Client: The target is an EVE domain-containing protein from Chloroflexota: MSNTYWLVNFSLENFNISKKRSFDLLGFSKKDNKLTNKINTNDHVLFYISDIKSFVGSSVVNSKKFFDKKKIWDLEEDDVKFPYRVKLKSTKILPEKKFMSGYDVAPSLSYLKRWAPEDWYLAFLAPVHIISHNDYQIISKGIDDSLSPKQKNTQIIKKTRRTKKKK

The starting binder is a nanobody, with both chains numbered sequentially: QVQLQESGGGLVQAGGSLRLSCTYSGQISSTFLFGWFRQAPGKERETVATIYADDGSTQYADAVKGRFTISRDNAKDTVYLEMNSLKPEDTAVYYCASITYDGGVFTGINWGQGTQVTVSS

Backbone model:
């Protein structure tokens, strides 16, 4: 059975909460519960923050989905907003200086490349959605390249993409 | 496929009010959200407000919070933007859009043609 590739949208506040927890868990809201019944161990997750329109990391699912009422995210809310959860392993988090602009990668993604750059952020608004293996690999490679010891060489790649995708 | 048509734009004095309407038709079962967007001359298009199709929850740009209200009337197949306390900087073409997902996979963006809002000082 093939793995599923998930794109998960954090608020900046909830990303920082998860960061303080070393990204031990990923949570889903009640409205995403039916979709995320598909989530399983060894599925891959990309982390996106819509507030800053950037990919910020990746992880691997390390459990089946479970229910937990312990309040973790959206601390100002009275309700537990994300009670459906999975454990994570192999988490990679980009330093803030190296967050990957969605603008730089979206034109290369097969599900977005027919859309203008100013429209791609609309496809990332969902709290959670599924992407193809190929599109996952494009984003995941960019994350891996940004974490490489040869980080200064990757600016040439970003400059080339901006020149090609002008807007 | 979703088709969208905006109406209700016009010329209004600062401090005034307008109500924009977006009538939709076609296959809406995959619609994830509806939104209002605007583009002023020489600027990029920006999000104004969004409403989720499933639970009606809303989000607003900071510049319009407390002044604008997005709503949806399923019986009339219409999404509204109530705009109050209008400012000259609200002058723009306003677009309605729908964003669609099927089985968790993004399938598209459908744009209306836009309606002009002009706020005079």
């Amino acid at each position: 059975m093939s793995n599923t590739y998930w794109l998960v949208n954090f608020s900046l506040e909830n990303f920082n909460i998860s960061k303080k927890r070393s990204f031990d868990l990923l949570g889903f809201s009640k409205k995403d519960n039916k979709l995320t019944n598909k989530i399983n161990t060894n599925d891959h997750v990309l982390f996106y923050i819509s507030d800053i329109k950037s990919f910020v990391g990746s992880s691997v699912v390390n459990s089946k989905k479970f229910f937990d009422k312990k309040k973790i995210w959206d601390l100002e809310e009275d309700d537990v907003k994300f009670p459906y959860r999975v454990k994570l392993k192999s988490t990679k988090i980009l330093p803030e200086k190296k967050f990957m602009s969605g603008y730089d990668v979206a034109p290369s993604l097969s599900y977005l490349k027919r859309w203008a750059p100013e429209d791609w952020y609309l496809a990332f608004l969902a709290p959670v959605h599924i992407i193809s293996h190929n599109d996952y690999q494009i984003i995941s490679k960019g994350i891996d390249d940004s974490l490489s010891p040869k980080q200064k060489n990757t600016q040439i790649i970003k400059k080339t993409r901006r020149t090609k995708k002008k807007k | 496929q979703v088709q969208l048509q905006e109406s209700g734009g016009g010329l209004v004095q600062a401090g005034g009010s307008l109500r924009l309407s977006c009538t939709y038709s076609g296959q809406i079962s995959s619609t994830f959200l509806f939104g209002w967007f605007r583009q002023a001359p020489g600027k990029e298009r920006e999000t104004v407000a969004t409403i989720y199709a499933d639970d009606g929850s809303t989000q607003y740009a900071d510049a319009v919070k407390g002044r604008f209200t997005i709503s949806r009337d399923n019986a009339k197949d219409t999404v509204y933007l109530e705009m109050n306390s209008l400012k000259p900087e609200d002058t723009a073409v306003y677009y309605c859009a729908s964003i669609t997902y099927d089985g968790g996979v993004f399938t598209g963006i459908n744009w209306g043609q836009g309606t002009q809002v002009t706020v005079s000082s």

Consultant: All structures and binding outcomes here are predictions from modelled complexes, not measurements.

Client: Are the binder edits Tyr52Arg, Ile99Leu, Phe106Tyr and Ile109Leu favourable together? Tyr52 touches target Pro127, Ile99 target Leu122 and Leu125, Phe106 target Tyr111, Leu112, Trp115 and Ala123, and Ile109 target Trp115 and Leu122.

Consultant: No, the prediction is unfavourable, so the start remains the running best. The variant has no reliable modelled placement, so contacts cannot explain the loss.

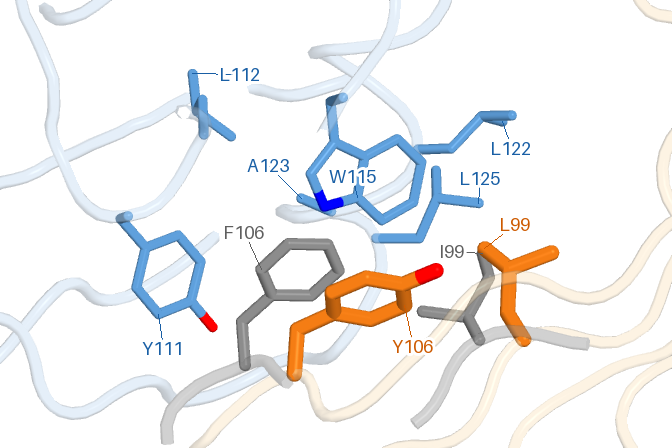
Phe106Tyr and Ile99Leu near target Tyr111, Trp115 and Leu122, with old side chains gray, new ones orange and target residues blue. Each close-up shows one of several predicted models, with close polar atoms joined by dashes; a bond that most other predictions lack is treated as absent in the text.

Client: Comment on Asp54Ala, Gly103Tyr, Phe106Tyr and Ile109Phe. Binder Asp54 grazes target Lys31, the Gly103 backbone hydrogen-bonds to target Lys38, and Phe106 and Ile109 share target Trp115.

Consultant: The set strongly disfavours predicted binding and is dropped. No dependable complex emerges. Three enlarged side chains may crowd the binder's CDR3 loop, though none can be singled out.

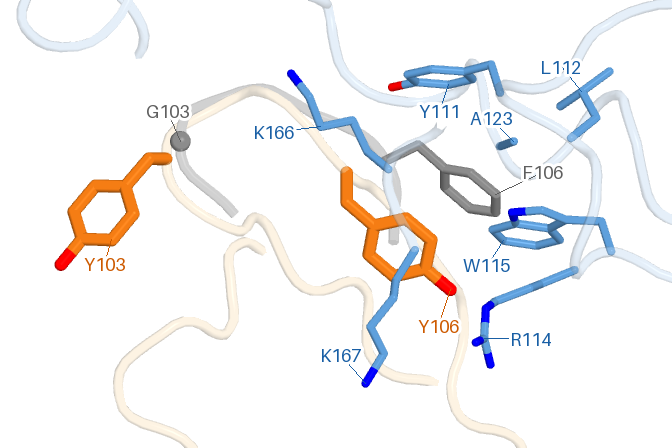
Phe106Tyr and Gly103Tyr with target Tyr111, Arg114 and Trp115.

Client: How well does it bind after Asp55Glu, Ile99Phe, Phe106Arg and Ile109Met? Binder Asp55 forms a salt bridge with target Lys31, and the others cover the patch around target Trp115 and Leu122.

Consultant: Far less well, by prediction, and its position is uncertain. Putting charged arginine against that hydrophobic patch is one possible cost.

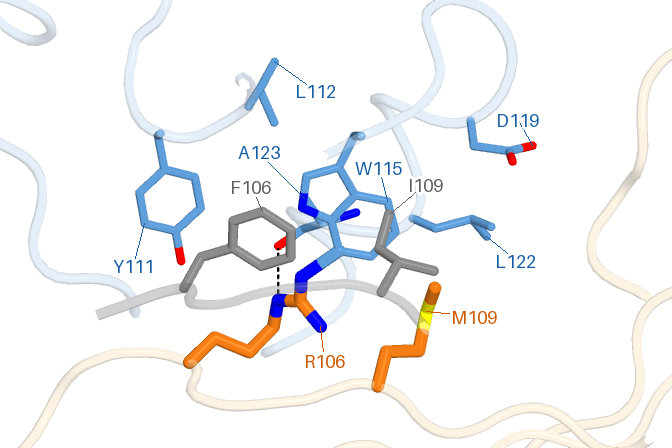
Phe106Arg and Ile109Met with target Tyr111, Trp115 and Leu122.

Client: Should I expect a boost from Phe32Leu alone? The binder's ring rests against target Ala126 and Pro127.

Consultant: No, expect about the same binding, so Phe32 stays. Leucine loses target Pro127 but still meets Ala126, which apparently suffices in this setting.

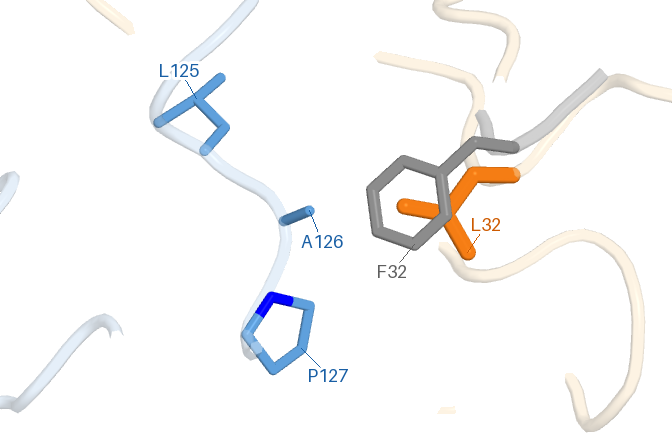
Phe32Leu with target Leu125, Ala126 and Pro127.

Client: Is combining Ser57Ala, Ile99His, Gly103Leu and Val105Leu favourable? Binder Ser57 brushes target Lys31, Ile99 meets target Leu122 and Leu125, Gly103 bonds to target Lys38, and Val105 touches target Ile130.

Consultant: No, it is predicted to be very unfavourable, with no trustworthy pose. Polar histidine may suit the target's leucines poorly, but that edit is not isolated.

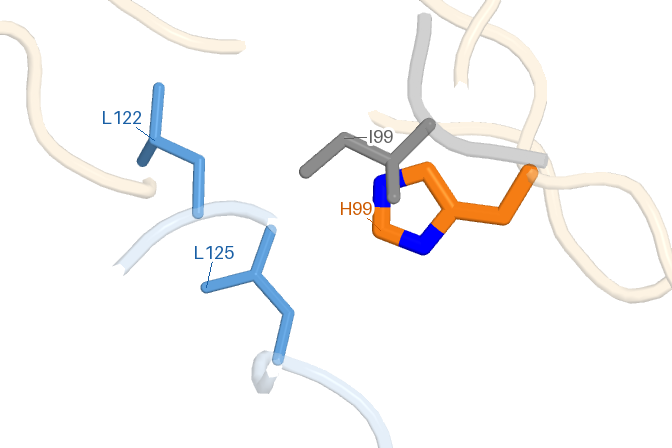
Ile99His with target Leu122 and Leu125.

Client: Does Leu33Ile favour or disfavour binding? The binder's leucine only just reaches target Leu125.

Consultant: It does neither in the prediction, and is not kept. Isoleucine sits more fully against target Leu125, but this similar hydrophobic side chain seems to add little.

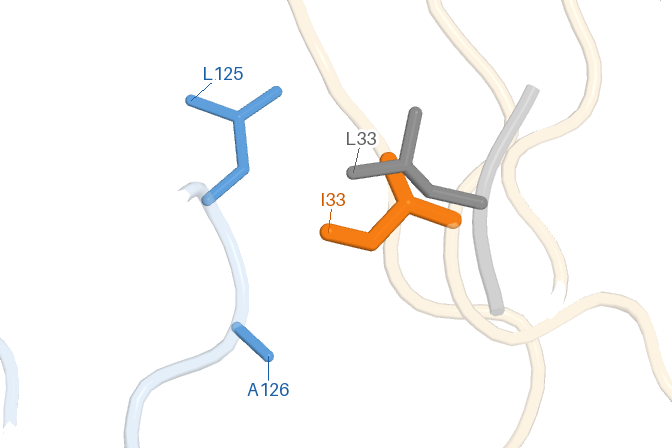
Leu33Ile with target Leu125 and Ala126.

Client: How does binding fare after Phe32Val, Ile99Trp, Tyr101Leu and Gly104Gln? The first two positions touch target Ala126 and Leu122 respectively. Binder Tyr101 contacts target Ala126 and His129 and hydrogen-bonds to the Ala123 backbone, while binder Gly104 makes a backbone-to-backbone hydrogen bond with target Ile130.

Consultant: Far worse, the modelling suggests, with no settled arrangement. Too many contacting residues change to assign a cause.

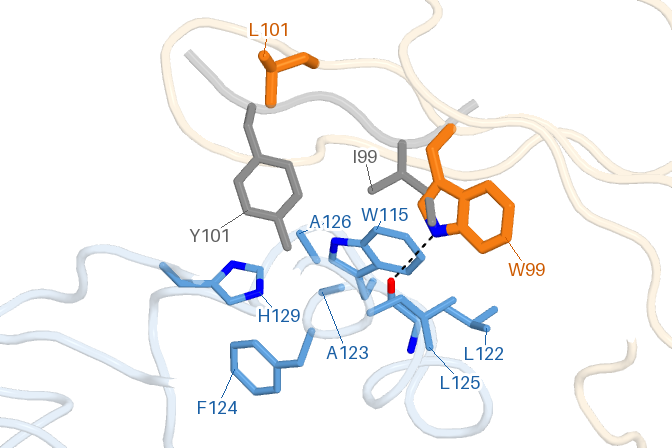
Ile99Trp and Tyr101Leu with target Leu122, Ala123, Ala126 and His129.

Client: Should Gly104Ile alone boost binding? It replaces the glycine paired with the backbone of target Ile130.

Consultant: No, expect a steep decline. This single edit leaves no convincing pose. Glycine probably permits a close approach or backbone shape that a bulky residue cannot match.

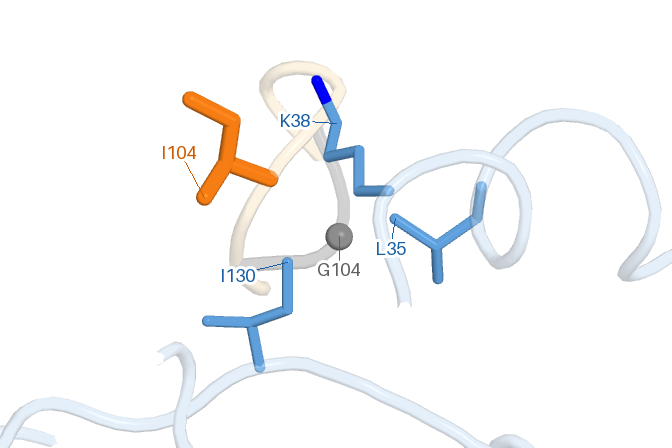
Gly104Ile with target Leu35, Lys38 and Ile130.

Client: Would Leu33Ala, Tyr52Pro, Ser57Lys and Ile109Leu be favourable? Binder Leu33 and Ser57 skim target Leu125 and Lys31 respectively, Tyr52 meets target Pro127, and Ile109 meets target Trp115 and Leu122.

Consultant: No, predicted binding falls. Binder Ala33, Pro52 and Lys57 make no lasting contact, and binder Trp111 loses target Leu122. Leu109 keeps both partners and adds target Asp119, and binder Phe32 gains target Leu125, but the lost packing probably outweighs this.

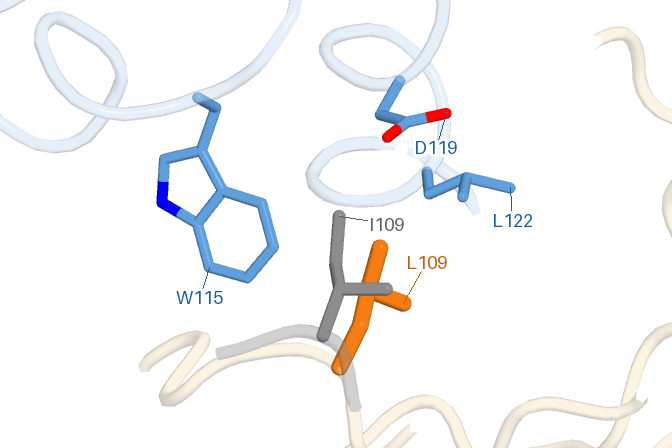
Ile109Leu with target Trp115, Asp119 and Leu122.

Client: Comment on Tyr52Gly, Ser57Asp, Gly104Gln and Val105Leu. Binder Tyr52 touches target Pro127, Ser57 grazes target Lys31, and the other two hold target Ile130.

Consultant: They heavily disfavour computed binding, and the placement is unresolved. That fits a need for binder Gly104, although the other edits may contribute.

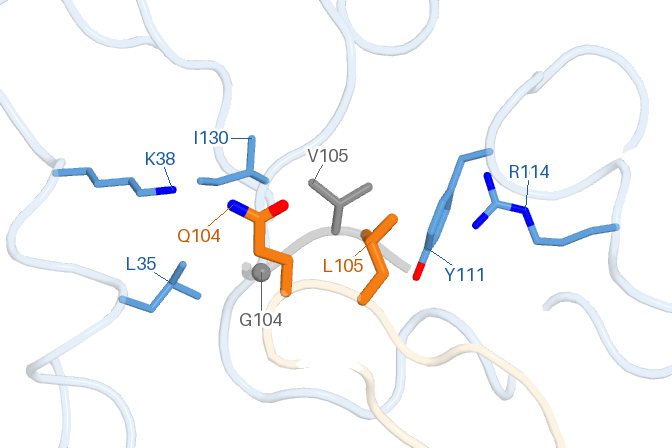
Gly104Gln and Val105Leu with target Leu35, Tyr111 and Ile130.

Client: How well does it bind with Phe32Arg, Ser57Gly, Val105Pro and Thr107Ser? Binder Phe32 meets target Ala126 and Pro127, Ser57 brushes target Lys31, Val105 touches target Ile130, and the Thr107 backbone hydrogen-bonds to target Arg114.

Consultant: Much less well, by prediction, so the start is still the running best. Without a reliable complex, disrupted hydrophobic packing is only a guess.

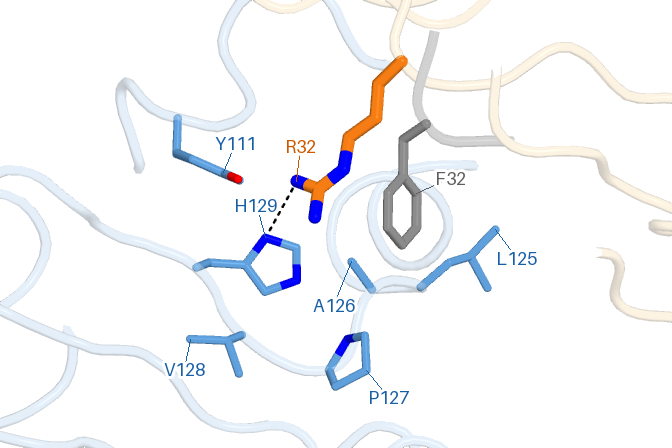
Phe32Arg with target Leu125, Ala126 and Pro127.

Client: Should I expect a boost from Ile99Val, Asp102Ser, Phe106Pro and Thr107Ile? Binder Ile99 touches target Leu122 and Leu125, Asp102 has no stable partner, Phe106 meets target Tyr111, Leu112, Trp115 and Ala123, and Thr107 bonds to target Arg114.

Consultant: Yes, a boost is predicted, and all four edits enter the running best. Val99 contacts target Trp115 and Leu122, and Pro106 fits against target Tyr111, Trp115, Ala123 and His129. Ser102 stays unengaged, and Ile107 only grazes target Trp115.

Elsewhere, binder Tyr52 gains a hydrogen bond to the target's Leu125 backbone, and binder Asp54 and Val105 gain packing with target Lys31 and Tyr111 respectively. Binder Phe32 loses target Pro127, and binder Tyr101 loses its target Ala123 bond and His129 contact. Proline may stiffen the loop while suiting the aromatic surface, but the credit belongs to the set.

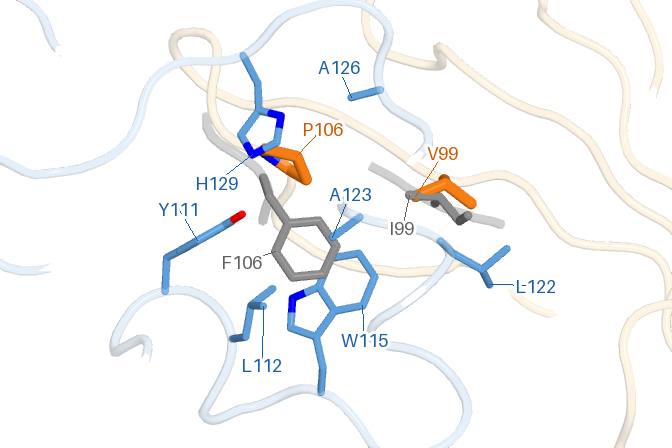
Phe106Pro and Ile99Val with target Tyr111, Trp115, Leu122 and His129.

Client: On that running best, are Asp55Trp, Gly103Ile, Gly104Leu and Ile109Phe favourable? Binder Asp55 pairs with target Lys31, Gly103 skims target Ile130, Gly104 bonds to it, and Ile109 touches target Trp115, Asp119 and Leu122.

Consultant: No, the prediction is very unfavourable. Phe109 keeps those partners and Ile103 reaches target Leu35, but Trp55 only brushes target Pro127, leaving the salt bridge to binder Asp54. Binder Leu104 and Val105 both lose target Ile130, and Pro106 loses target Tyr111 and Trp115. Bulk replacing the glycines probably displaces the loop.

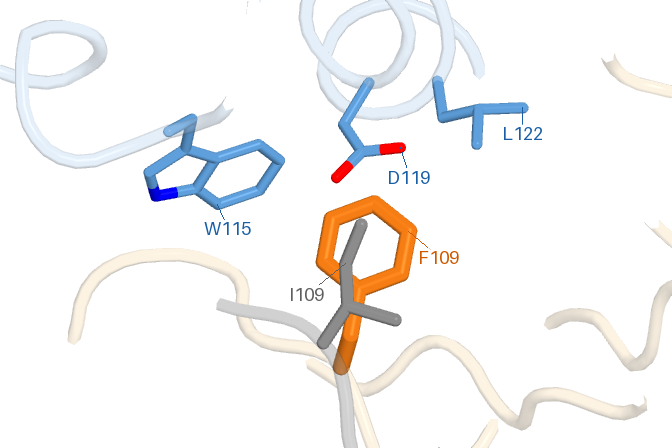
Ile109Phe with target Trp115, Asp119 and Leu122.

Client: Does Tyr52Arg alone favour or disfavour binding? The binder's tyrosine lies against target Pro127 and bonds to the target's Leu125 backbone.

Consultant: It strongly disfavours predicted binding. Arginine loses the bond and scarcely reaches either residue. Binder Phe32 replaces Leu33 against target Leu125, and binder Val105 loses target Tyr111. This site seems to want tyrosine's combination of flat packing and hydrogen bonding.

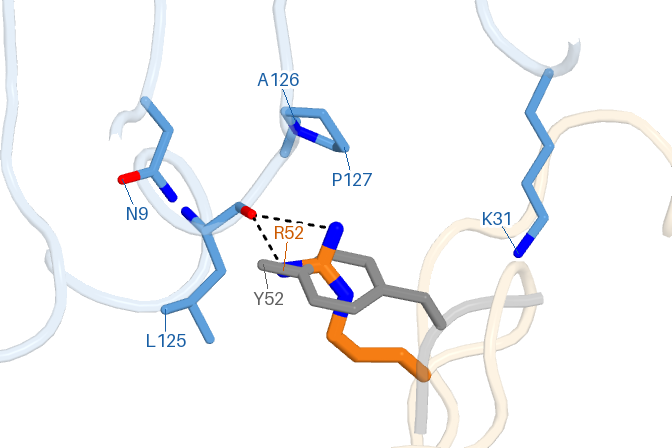
Tyr52Arg with target Leu125, Ala126 and Pro127.

Client: How well does it bind after Asp55Tyr? The binder's aspartate has both packing and a salt bridge with target Lys31.

Consultant: About as well as before in the model, so Asp55 stays. Tyrosine hydrogen-bonds to target Ser29 and lies against it and target Lys81, plausibly offsetting the lost charge pair.

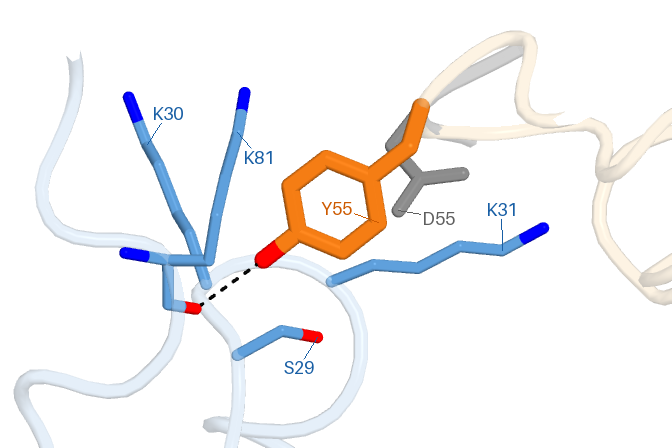
Asp55Tyr with target Ser29, Lys31 and Lys81.

Client: Should Phe32Leu boost this running best? The binder's ring now rests on target Ala126 alone.

Consultant: No, expect a large decline. Leucine still touches target Ala126, so the contacts do not explain it. An edit tolerated in the starting design can evidently become costly once CDR3 changes.

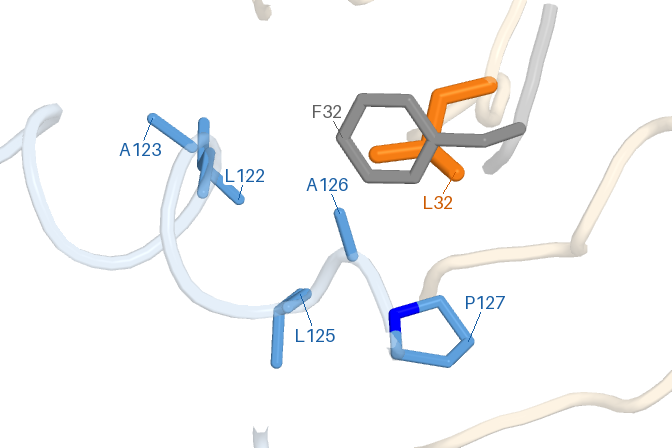
Phe32Leu with target Leu122, Ala126 and Pro127.

Client: Could you say whether Ile109Pro is favourable? The binder's isoleucine contacts target Trp115, Asp119 and Leu122.

Consultant: Yes, it is predicted to be favourable, and it joins the running best. Proline keeps target Trp115 and Asp119 but gives up Leu122, while binder Tyr101 gains target Leu35 and His129. A more constrained backbone may seat the rest of the loop better.

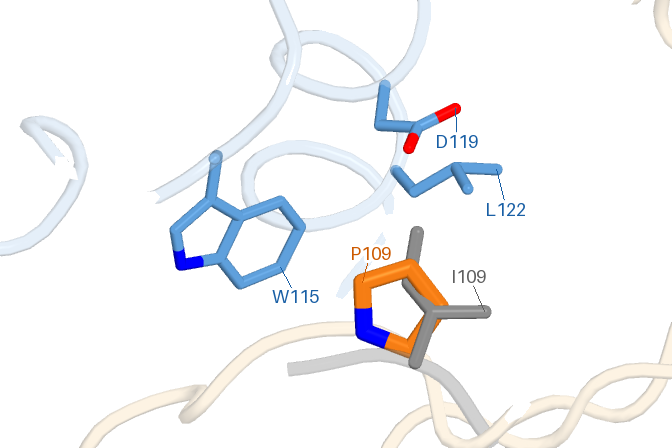
Ile109Pro with target Trp115, Asp119 and Leu122.

Client: Comment on Asp54Phe, Gly103Trp, Val105Tyr and Pro106Thr. Binder Asp54 touches target Lys31 near the target's like-charged Asp32. Gly103 skims target Ile130, Val105 meets target Tyr111 and Ile130, and Pro106 meets target Tyr111, Trp115, Ala123 and His129.

Consultant: They disfavour predicted binding and are dropped. Phe54 keeps target Lys31, Trp103 reaches target Lys34 and Leu35, and Thr106 hydrogen-bonds to target Tyr111 and Ala123. However, Tyr105 loses target Ile130 and Thr106 loses target His129. Binder Tyr52 also loses its target Leu125 bond and Pro127 contact, and Val99 loses target Leu122. The new contacts seem to come at the expense of established ones.

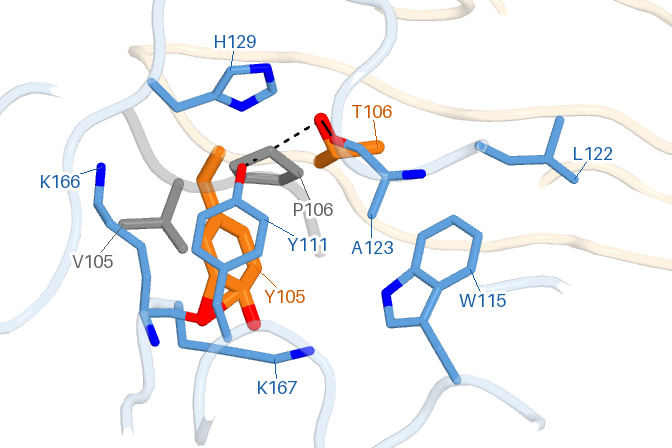
Pro106Thr and Val105Tyr with target Tyr111, Trp115, Ala123 and His129.

Client: Which design is best overall?

Consultant: The one carrying Ile99Val, Asp102Ser, Phe106Pro, Thr107Ile and Ile109Pro. It has a confidently modelled interface and is predicted to bind far better than the start: QVQLQESGGGLVQAGGSLRLSCTYSGQISSTFLFGWFRQAPGKERETVATIYADDGSTQYADAVKGRFTISRDNAKDTVYLEMNSLKPEDTAVYYCASVTYSGGVPIGPNWGQGTQVTVSS

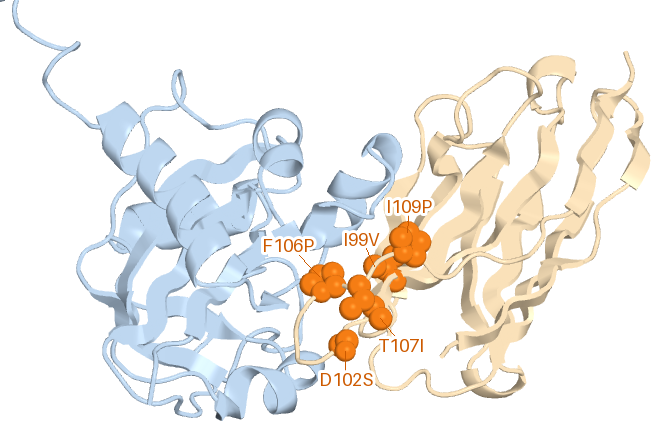
The whole final complex, with the target pale blue, the binder pale orange and side chains that differ from the start as orange spheres.

Client: What does this target want from a binder?

Consultant: The predictions favour compact hydrophobic residues in CDR3: Val99 on target Leu122, Val105 on target Tyr111 and Ile130, and Pro106 and Pro109 against target Trp115. Of the retained edits, only Ile109Pro shows a benefit in isolation. Binder Gly104 supplies the backbone bond to target Ile130.

They also favour binder aromatics along the target's Leu125 to His129 stretch: Phe32 for packing, and Tyr52 and Tyr101 for packing plus hydrogen bonds to the target backbone. In the binder's framework, Phe37 covers target Leu122, Arg45 pairs with target Asp119 and Thr47 bonds to target Tyr121.

Binder position 55 tolerates tyrosine as well as aspartate. The predictions argue against bulk at binder position 104, arginine at 52, leucine at 32 once CDR3 is remodelled, and loading that loop with several larger side chains at once.